# Designing a minibinder against a bacterial DUF2283 protein

The surface this binder covers runs from the target's N-terminal strands, past a helix bearing two arginines, to a loop and a short, largely hydrophobic helix at the C-terminus. The target is a bacterial DUF2283 domain-containing protein, and the binder is a 94-residue, three-helix miniprotein.

Target sequence: MFLSYDSEGDVLEVVFDESLHQAEQSAYQLRDGIIVYVAARSNKPVQLTLVSYRELARIHAIHFDGWQKLTAAARKRLFPIISSPPLSNFFKFDPKTGYGTIIFPTMPEILAIAA

Starting binder: SEEELIEILMKAAEKMEEDVFKFEDKDPEKRIEIIEEFAKYIEKVFDKMLEFTEDEEVKKKIKKYRDVIISYLSFMLKFLKGELEEKEEEEEKN

Here is the predicted structure of the unmutated complex.
């Protein structure tokens, strides 16, 4: 696992498992600038991409308007993935309201993910 | 053991978070300084752990934790420095 932040572009990339990088992946855009990548067969999180991270981090309630654009099957598959660690350490999402919040994980939380 | 390594890293991380939190509202440049000093400290901790570890599988795990922690600290520093630069630009307009 590692984090890569492009300060000029304001893009945070969180790579959870580099060994899955060459495996077939599904990408899910939860809104403009929030993209989750999962391994197509195992449903393991591969990467999280946050574009305009500084702006997203300042918003108290982010509308995940891409959620409703997903198929019902995709939402059913993806919800347990994004509701569990490690993705739940980086954002919270409420499917009842369609809103969520970016979370800034602590270093102990990062260590727990890497363990 | 790996459990002892994680315990040491967790305690160091908790202390750094406490020190950074104490200065959150007072001095953003002090927060950056604390993180930079912690990065120097933790690099020395990892160097010693690798020096005193003979098991190659344990060394591999130590390097994994080092890479994760360094990438996290690099992110924090770049983010916080960007926040400081944005604040300075706003002050120049006034």
């Amino acid at each position: 696992m590692f984090l890569s932040y492009d300060s000029e572009g304001d893009v945070l990339e969180v790579v959870f498992d580099e060994s899955l990088h060459q495996a077939e992946q599904s990408a899910y855009q939860l809104r403009d600038g929030i993209i989750v990548y999962v391994a197509a067969r195992s449903n393991k999180p591969v990467q999280l991409t946050l574009v305009s991270y500084r702006e997203l981090a300042r918003i108290h309630a982010i509308h995940f308007d891409g959620w409703q654009k997903l198929t019902a099957a995709a939402r059913k598959r993806l919800f347990p993935i994004i509701s569990s660690p490690p993705l739940s350490n980086f954002f919270k999402f409420d499917p009842k309201t369609g809103y969520g919040t970016i979370i800034f994980p602590t270093m102990p939380e990062i260590l727990a993910i890497a363990a | 053991s790996e459990e002892e390594l994680i315990e040491i890293l967790m305690k160091a991380a908790e202390k750094m978070e406490e020190d950074v939190f104490k200065f959150e509202d007072k001095d953003p440049e002090k927060r950056i300084e604390i993180i930079e000093e912690f990065a120097k400290y933790i690099e020395k901790v990892f160097d010693k752990m690798l020096e005193f570890t003979e098991d190659e599988e344990v060394k591999k795990k130590i390097k994994k934790y080092r890479d994760v922690i360094i990438s996290y600290l690099s992110f924090m520093l770049k983010f916080l420095k960007g926040e400081l630069e944005e604040k300075e630009e706003e002050e120049e307009k006034n």

All structures and binding effects here are model predictions, so experiments could tell a different story. Mutations are always in the binder, and each mutant is built on and compared with the working design, meaning the best one so far.

## 1. L9F + A13P + F79A

For the L9F + A13P + F79A variant, predicted binding affinity declines. Binder F79 rests against target Y5, Y53 and R54, whereas alanine only grazes Y5 and R54. Proline at 13 keeps target M107, loses P108 and may strain helix 1. Position 9 stays marginal to target L111. Lost packing and helix strain are both plausible causes.

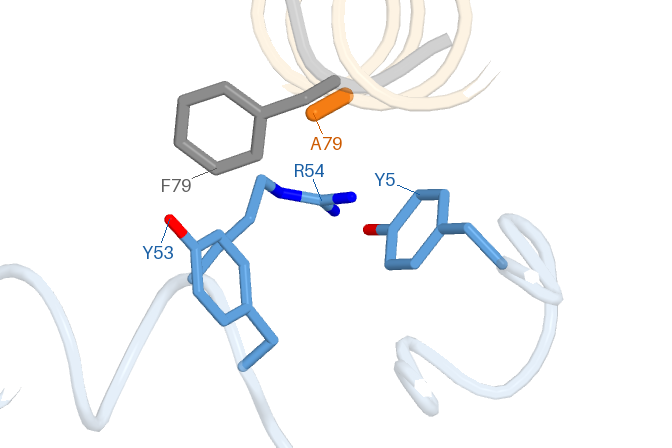
F79A beside target Y5, Y53 and R54, with the old side chain gray, the new one orange and target residues blue. Each close-up shows one of several predicted models, with close polar atoms joined by dashes; only those that persist from model to model count as bonds in the text.

## 2. E14A

The predicted effect of E14A on binding is neutral. Glutamate and alanine both just brush target P108, so there is probably little to lose by trimming this side chain. The working design stays as it is.

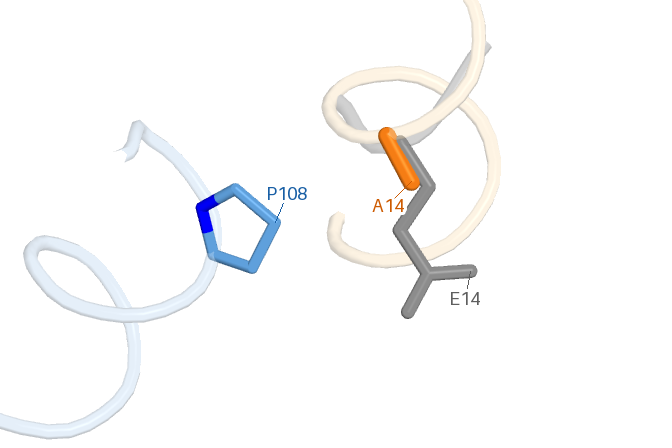
E14A next to target P108.

## 3. M10Q + Y65K + K78E

With M10Q + Y65K + K78E, predicted binding comes out weaker than for the working design. Binder M10 covers target P108, L111 and A112, but glutamine keeps only L111. Lysine at 65 hardly reaches target A114 and A115, where tyrosine packs, and binder K64 loses its hydrogen bond to the A114 backbone. Glutamate at 78 keeps target Y5 and adds a hydrogen bond to S7, apparently too little to offset the looser grip on the C-terminal helix.

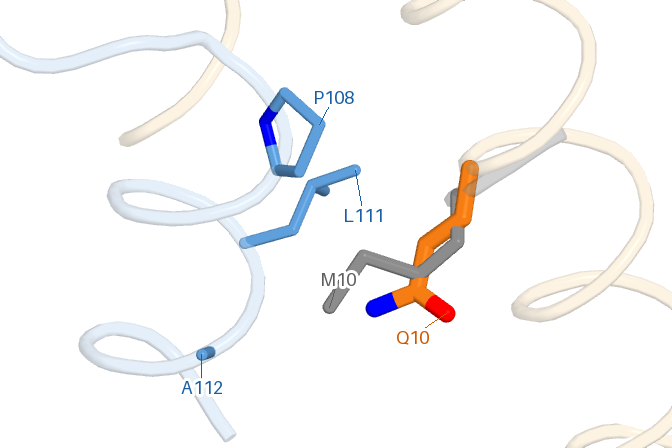
M10Q with target P108, L111 and A112.

## 4. L9H + E17M + S71L

If L9H + E17M + S71L is applied, predicted binding goes down sharply. The complex cannot be placed reliably, so only the old contacts offer clues. Binder E17 hydrogen-bonds to the backbone of target M107, and binder S71 to that of target L3. Methionine and leucine side chains cannot replace those bonds, and leucine may also crowd the strand. L9 only skims target L111, though histidine's share of the loss is unknown.

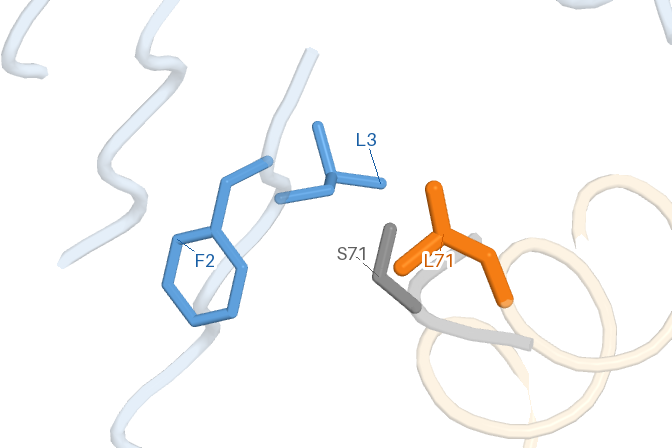
S71L alongside target F2 and L3.

## 5. F75A

For the F75A variant, predicted affinity holds steady. Binder F75 nestles among target L3, Y5, L12, Y53 and F104, while alanine makes only glancing contact with L3 and Y5. Binder I69 also comes away from target M107. The contacts don't explain why so much packing can go at no evident cost. The working design keeps F75.

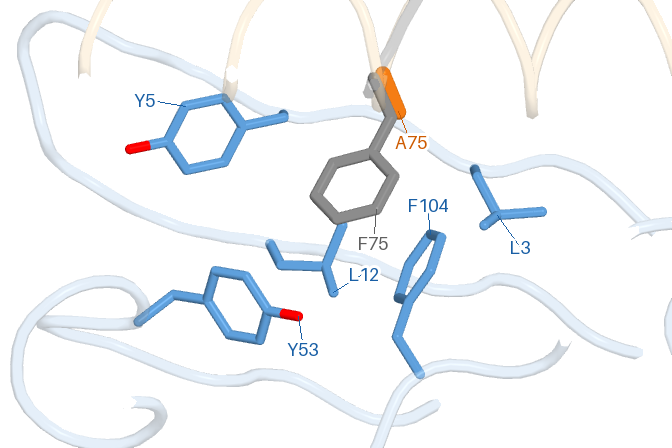
F75A among target L3, Y5, L12, Y53 and F104.

## 6. D67R

The effect of D67R on predicted binding is positive. Aspartate has no lasting contact with the target, but arginine lies against target F2 and forms a salt bridge with target E18. Its length and positive charge appear well suited to an aromatic ring with an acid nearby. Elsewhere, binder E14 and V68 now pack against target P108 and I110 respectively, and binder K78 hydrogen-bonds to the target Y5 backbone. D67R joins the working design.

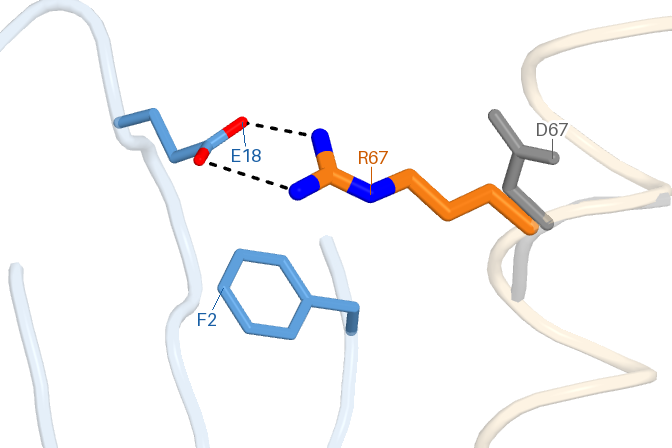
D67R with target F2 and E18.

## 7. E24V + E43S + F79Y

With E24V + E43S + F79Y, modelled binding is about equal to that of the working design. Binder positions 24 and 43 have no stable target contact before or after. At 79, either ring packs against target Y53 and R54 while the binder backbone hydrogen-bonds to R54, so the added hydroxyl seems to offer nothing new. None of these is kept.

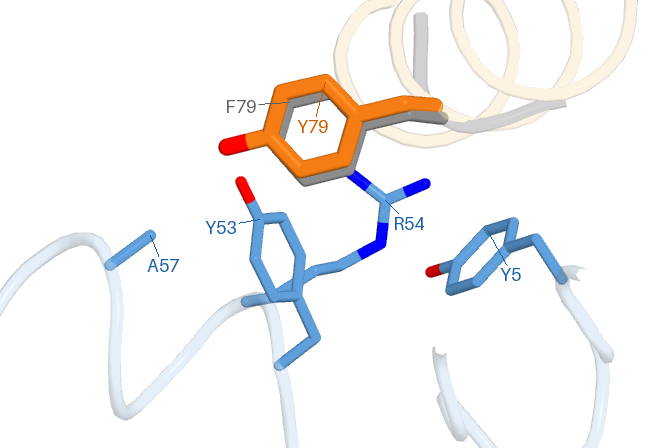
F79Y near target Y5, Y53, R54 and A57.

## 8. E14A + E17Q + I34L

If E14A + E17Q + I34L is applied, predicted binding stays flat. Glutamine at 17 preserves glutamate's packing on target T106 and its hydrogen bond to the M107 backbone, which suggests the charge is dispensable. Alanine at 14 gives up most contact with target P108, and position 34 stays off the interface. The working design is unchanged.

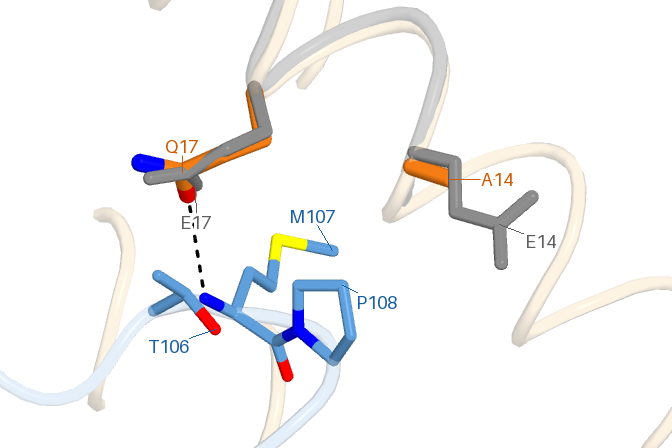
E17Q and E14A beside target T106, M107 and P108.

## 9. E17H + Y65N + E86D

For the E17H + Y65N + E86D variant, computed affinity declines. Histidine at 17 still meets target T106 but drops the bond to the M107 backbone. Asparagine at 65 only brushes target A114 and loses A115. Aspartate at 86, one carbon shorter than glutamate, no longer forms the salt bridge with target R58. Each mutation removes something, so the blame can't be assigned.

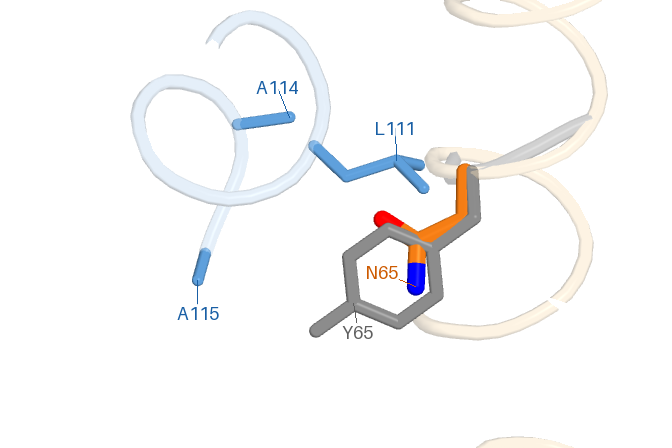
Y65N facing target L111, A114 and A115.

## 10. M10K + E43S + F79Y

The predicted effect of M10K + E43S + F79Y on binding is neutral. Lysine at 10 keeps target P108 but leaves L111 and A112. Binder L9 now packs against L111, which may compensate. Tyrosine at 79 again matches phenylalanine's contacts, and position 43 remains out of touch with the target. Nothing carries forward.

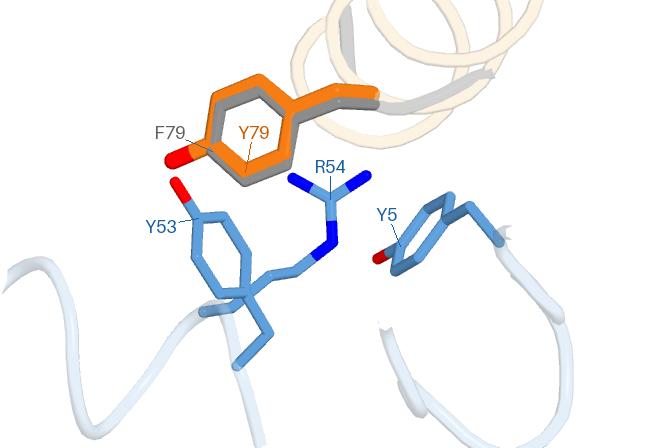
F79Y with target Y5, Y53 and R54.

## 11. E17P + S71D + F75L

With E17P + S71D + F75L, binding is predicted to be weaker than for the working design. Proline at 17 loses target T106 and M107, and binder A13 and E14 slip off target P108. Aspartate at 71 only skims target F2 and L3, without serine's hydrogen bond. Leucine at 75 retains all the ring's partners except target Y53. Since even alanine is tolerated at 75, the mutations at 17 and 71 are the likelier causes.

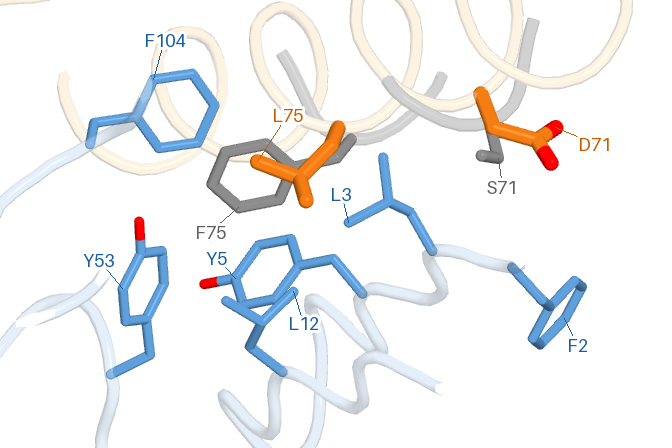
F75L and S71D against target F2, L3, Y5, L12, Y53 and F104.

## 12. V68T

If V68T is applied, binding is expected to stay flat. Valine packs against target M1, I110 and A114. Threonine, similar in shape, keeps M1 and A114, loses I110 and adds a hydrogen bond to the M1 backbone. It looks like an even trade, and the working design retains valine.

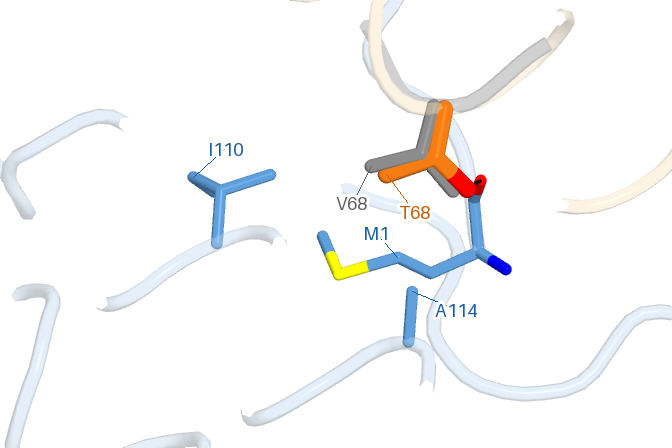
V68T between target M1, I110 and A114.

## 13. M10F

For the M10F variant, modelled affinity holds steady. Phenylalanine covers target P108, L111 and A112 just as methionine does. This nonpolar patch seems to accommodate the ring without rewarding the extra bulk, and M10 stays.

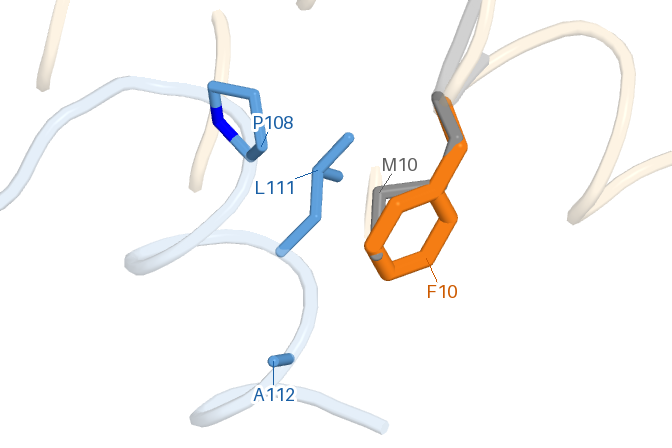
M10F over target P108, L111 and A112.

## 14. E17F + F79D + E83Y

The effect of E17F + F79D + E83Y on predicted binding is negative. Phenylalanine at 17 keeps target T106 but cannot hydrogen-bond to M107, and binder M16 and F38 also lose M107. Aspartate at 79 exchanges ring packing on target Y53 and R54 for a salt bridge with R54. Tyrosine at 83 gives up salt bridges to target R54 and R58, although binder E86 picks up R54. The new charge pairs apparently don't cover the losses.

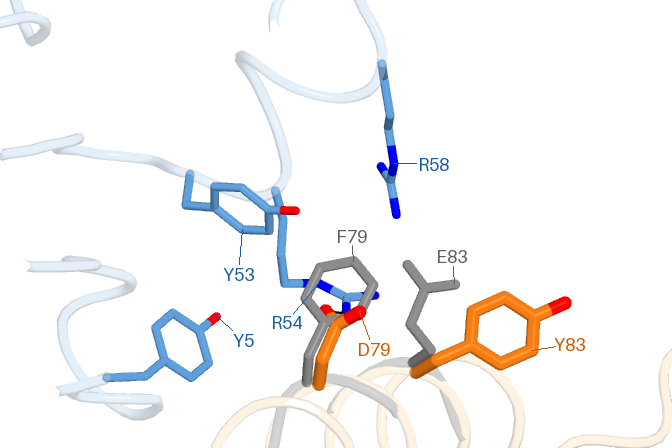
F79D and E83Y near target Y5, Y53, R54 and R58.

## 15. L9E + K64P + Y65N

With L9E + K64P + Y65N, computed binding comes out weaker than for the working design. Binder K64 packs against target A114 and hydrogen-bonds to its backbone; proline does neither and may disturb helix 3. Asparagine at 65 again scarcely reaches A114, while position 9 remains peripheral to target L111. A weaker hold on the target's C-terminus is a reasonable explanation.

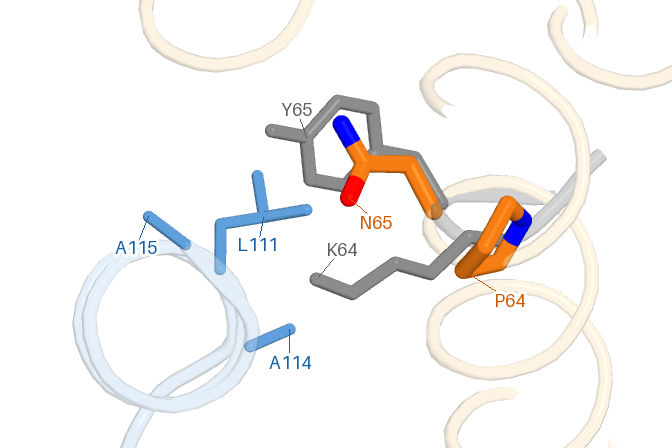
Y65N and K64P beside target L111, A114 and A115.

## 16. M16F + E17Q + V68T

If M16F + E17Q + V68T is applied, predicted binding goes up. Phenylalanine at 16 takes over methionine's contact with target M107. Glutamine at 17 keeps target T106 and the M107 backbone bond and adds P108. Threonine at 68 again trades target I110 for a bond to the M1 backbone, and binder M10 loses target A112.

V68T is neutral alone, as is the earlier mutant containing E17Q. That makes a snugger fit of F16 against M107 a tempting explanation, but M16F is not isolated and the gain may need the combination. All three enter the working design.

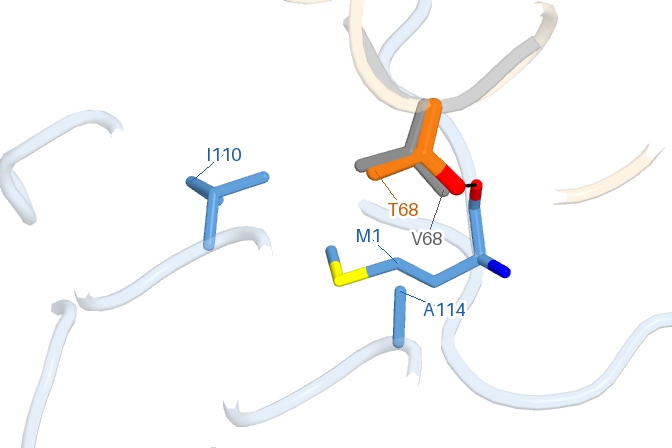
V68T with target M1, I110 and A114.

## 17. Q17R + F38L + Y72F

For the Q17R + F38L + Y72F variant, predicted affinity declines steeply. Arginine at 17 loses every steady target contact, and leucine at 38 no longer reaches target M107. Phenylalanine at 72 still packs well, including against target F104, M107 and I110, but without tyrosine's hydroxyl it loses the hydrogen bonds to the P105 and M107 backbone. All three mutations loosen the hold around M107, which probably accounts for the size of the drop.

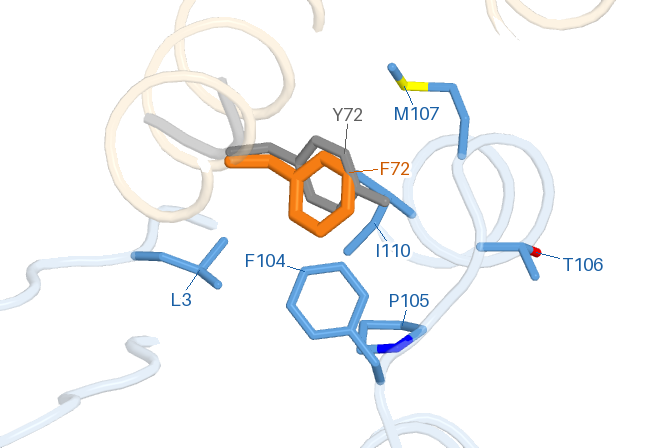
Y72F among target L3, F104, P105, T106, M107 and I110.

## 18. F79Y

The modelled effect of F79Y on binding is neutral. Tested alone, tyrosine reproduces the packing on target Y53 and R54 and the backbone bond to R54. Binder E83 loses its salt bridges with target R54 and R58 at no clear cost, hinting that they matter little. The working design keeps F79.

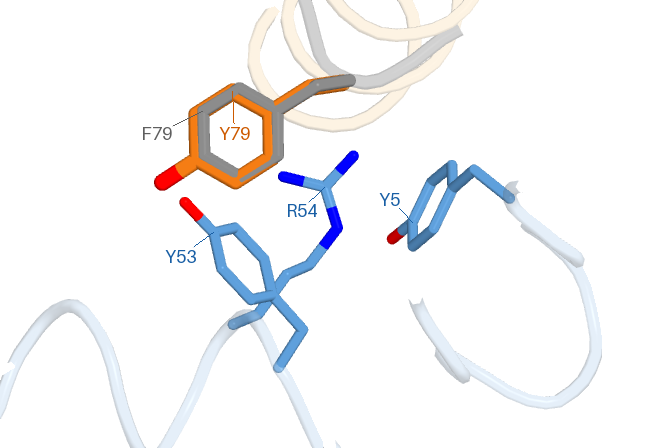
F79Y against target Y5, Y53 and R54.

## 19. S1G

With S1G, predicted binding comes out about equal to that of the working design. Neither serine nor glycine at the binder's N-terminus makes steady contact with the target, so little change is to be expected. Serine stays.

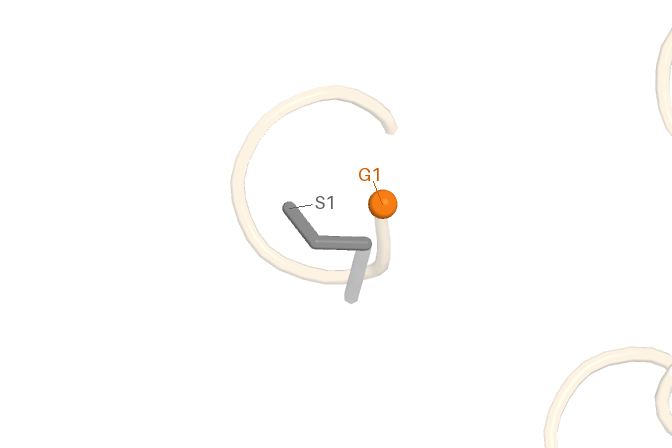
S1G, with no target residue close enough to draw.

## The final design and what this target wants

The best design is mutant 16, which carries M16F + E17Q + D67R + V68T relative to the start. It is predicted to bind far better than the starting design, and its interface is modelled with confidence.

Final binder: SEEELIEILMKAAEKFQEDVFKFEDKDPEKRIEIIEEFAKYIEKVFDKMLEFTEDEEVKKKIKKYRRTIISYLSFMLKFLKGELEEKEEEEEKN

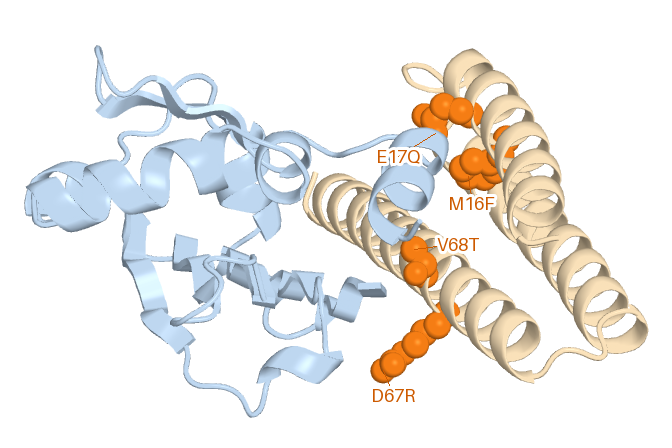
The whole final complex, with the target pale blue, the binder pale orange and side chains that differ from the start as orange spheres.

The predictions favor enclosing target M107 with nonpolar side chains, here binder A13, F16, F38, I69 and L73, while Q17 and Y72 hydrogen-bond to the nearby target backbone. Glutamate or glutamine suits position 17. Every other residue tried there fares worse, though always alongside other mutations.

Along the target's N-terminal strand, they favor a long, positive side chain at binder 67 to reach target F2 and E18; D67R is the only mutation shown to improve predicted binding by itself. A small serine at 71 suits the target L3 backbone, and either valine or threonine fits at 68.

At the edges, the predictions favor keeping binder K64 and Y65 against the target's C-terminus and an aromatic ring at 79 against target Y53 and R54. Binder E83 and E86 complement the target's arginines, though their value is less certain. Positions 10, 14 and 75 allow some latitude, despite the extensive packing of F75.

The changes to avoid, judging from combined mutants, are prolines in the binder's contact helices, small or polar replacements for its rings at 65 and 79, and substitutions that strip hydrogen bonds from the target's backbone without making new ones.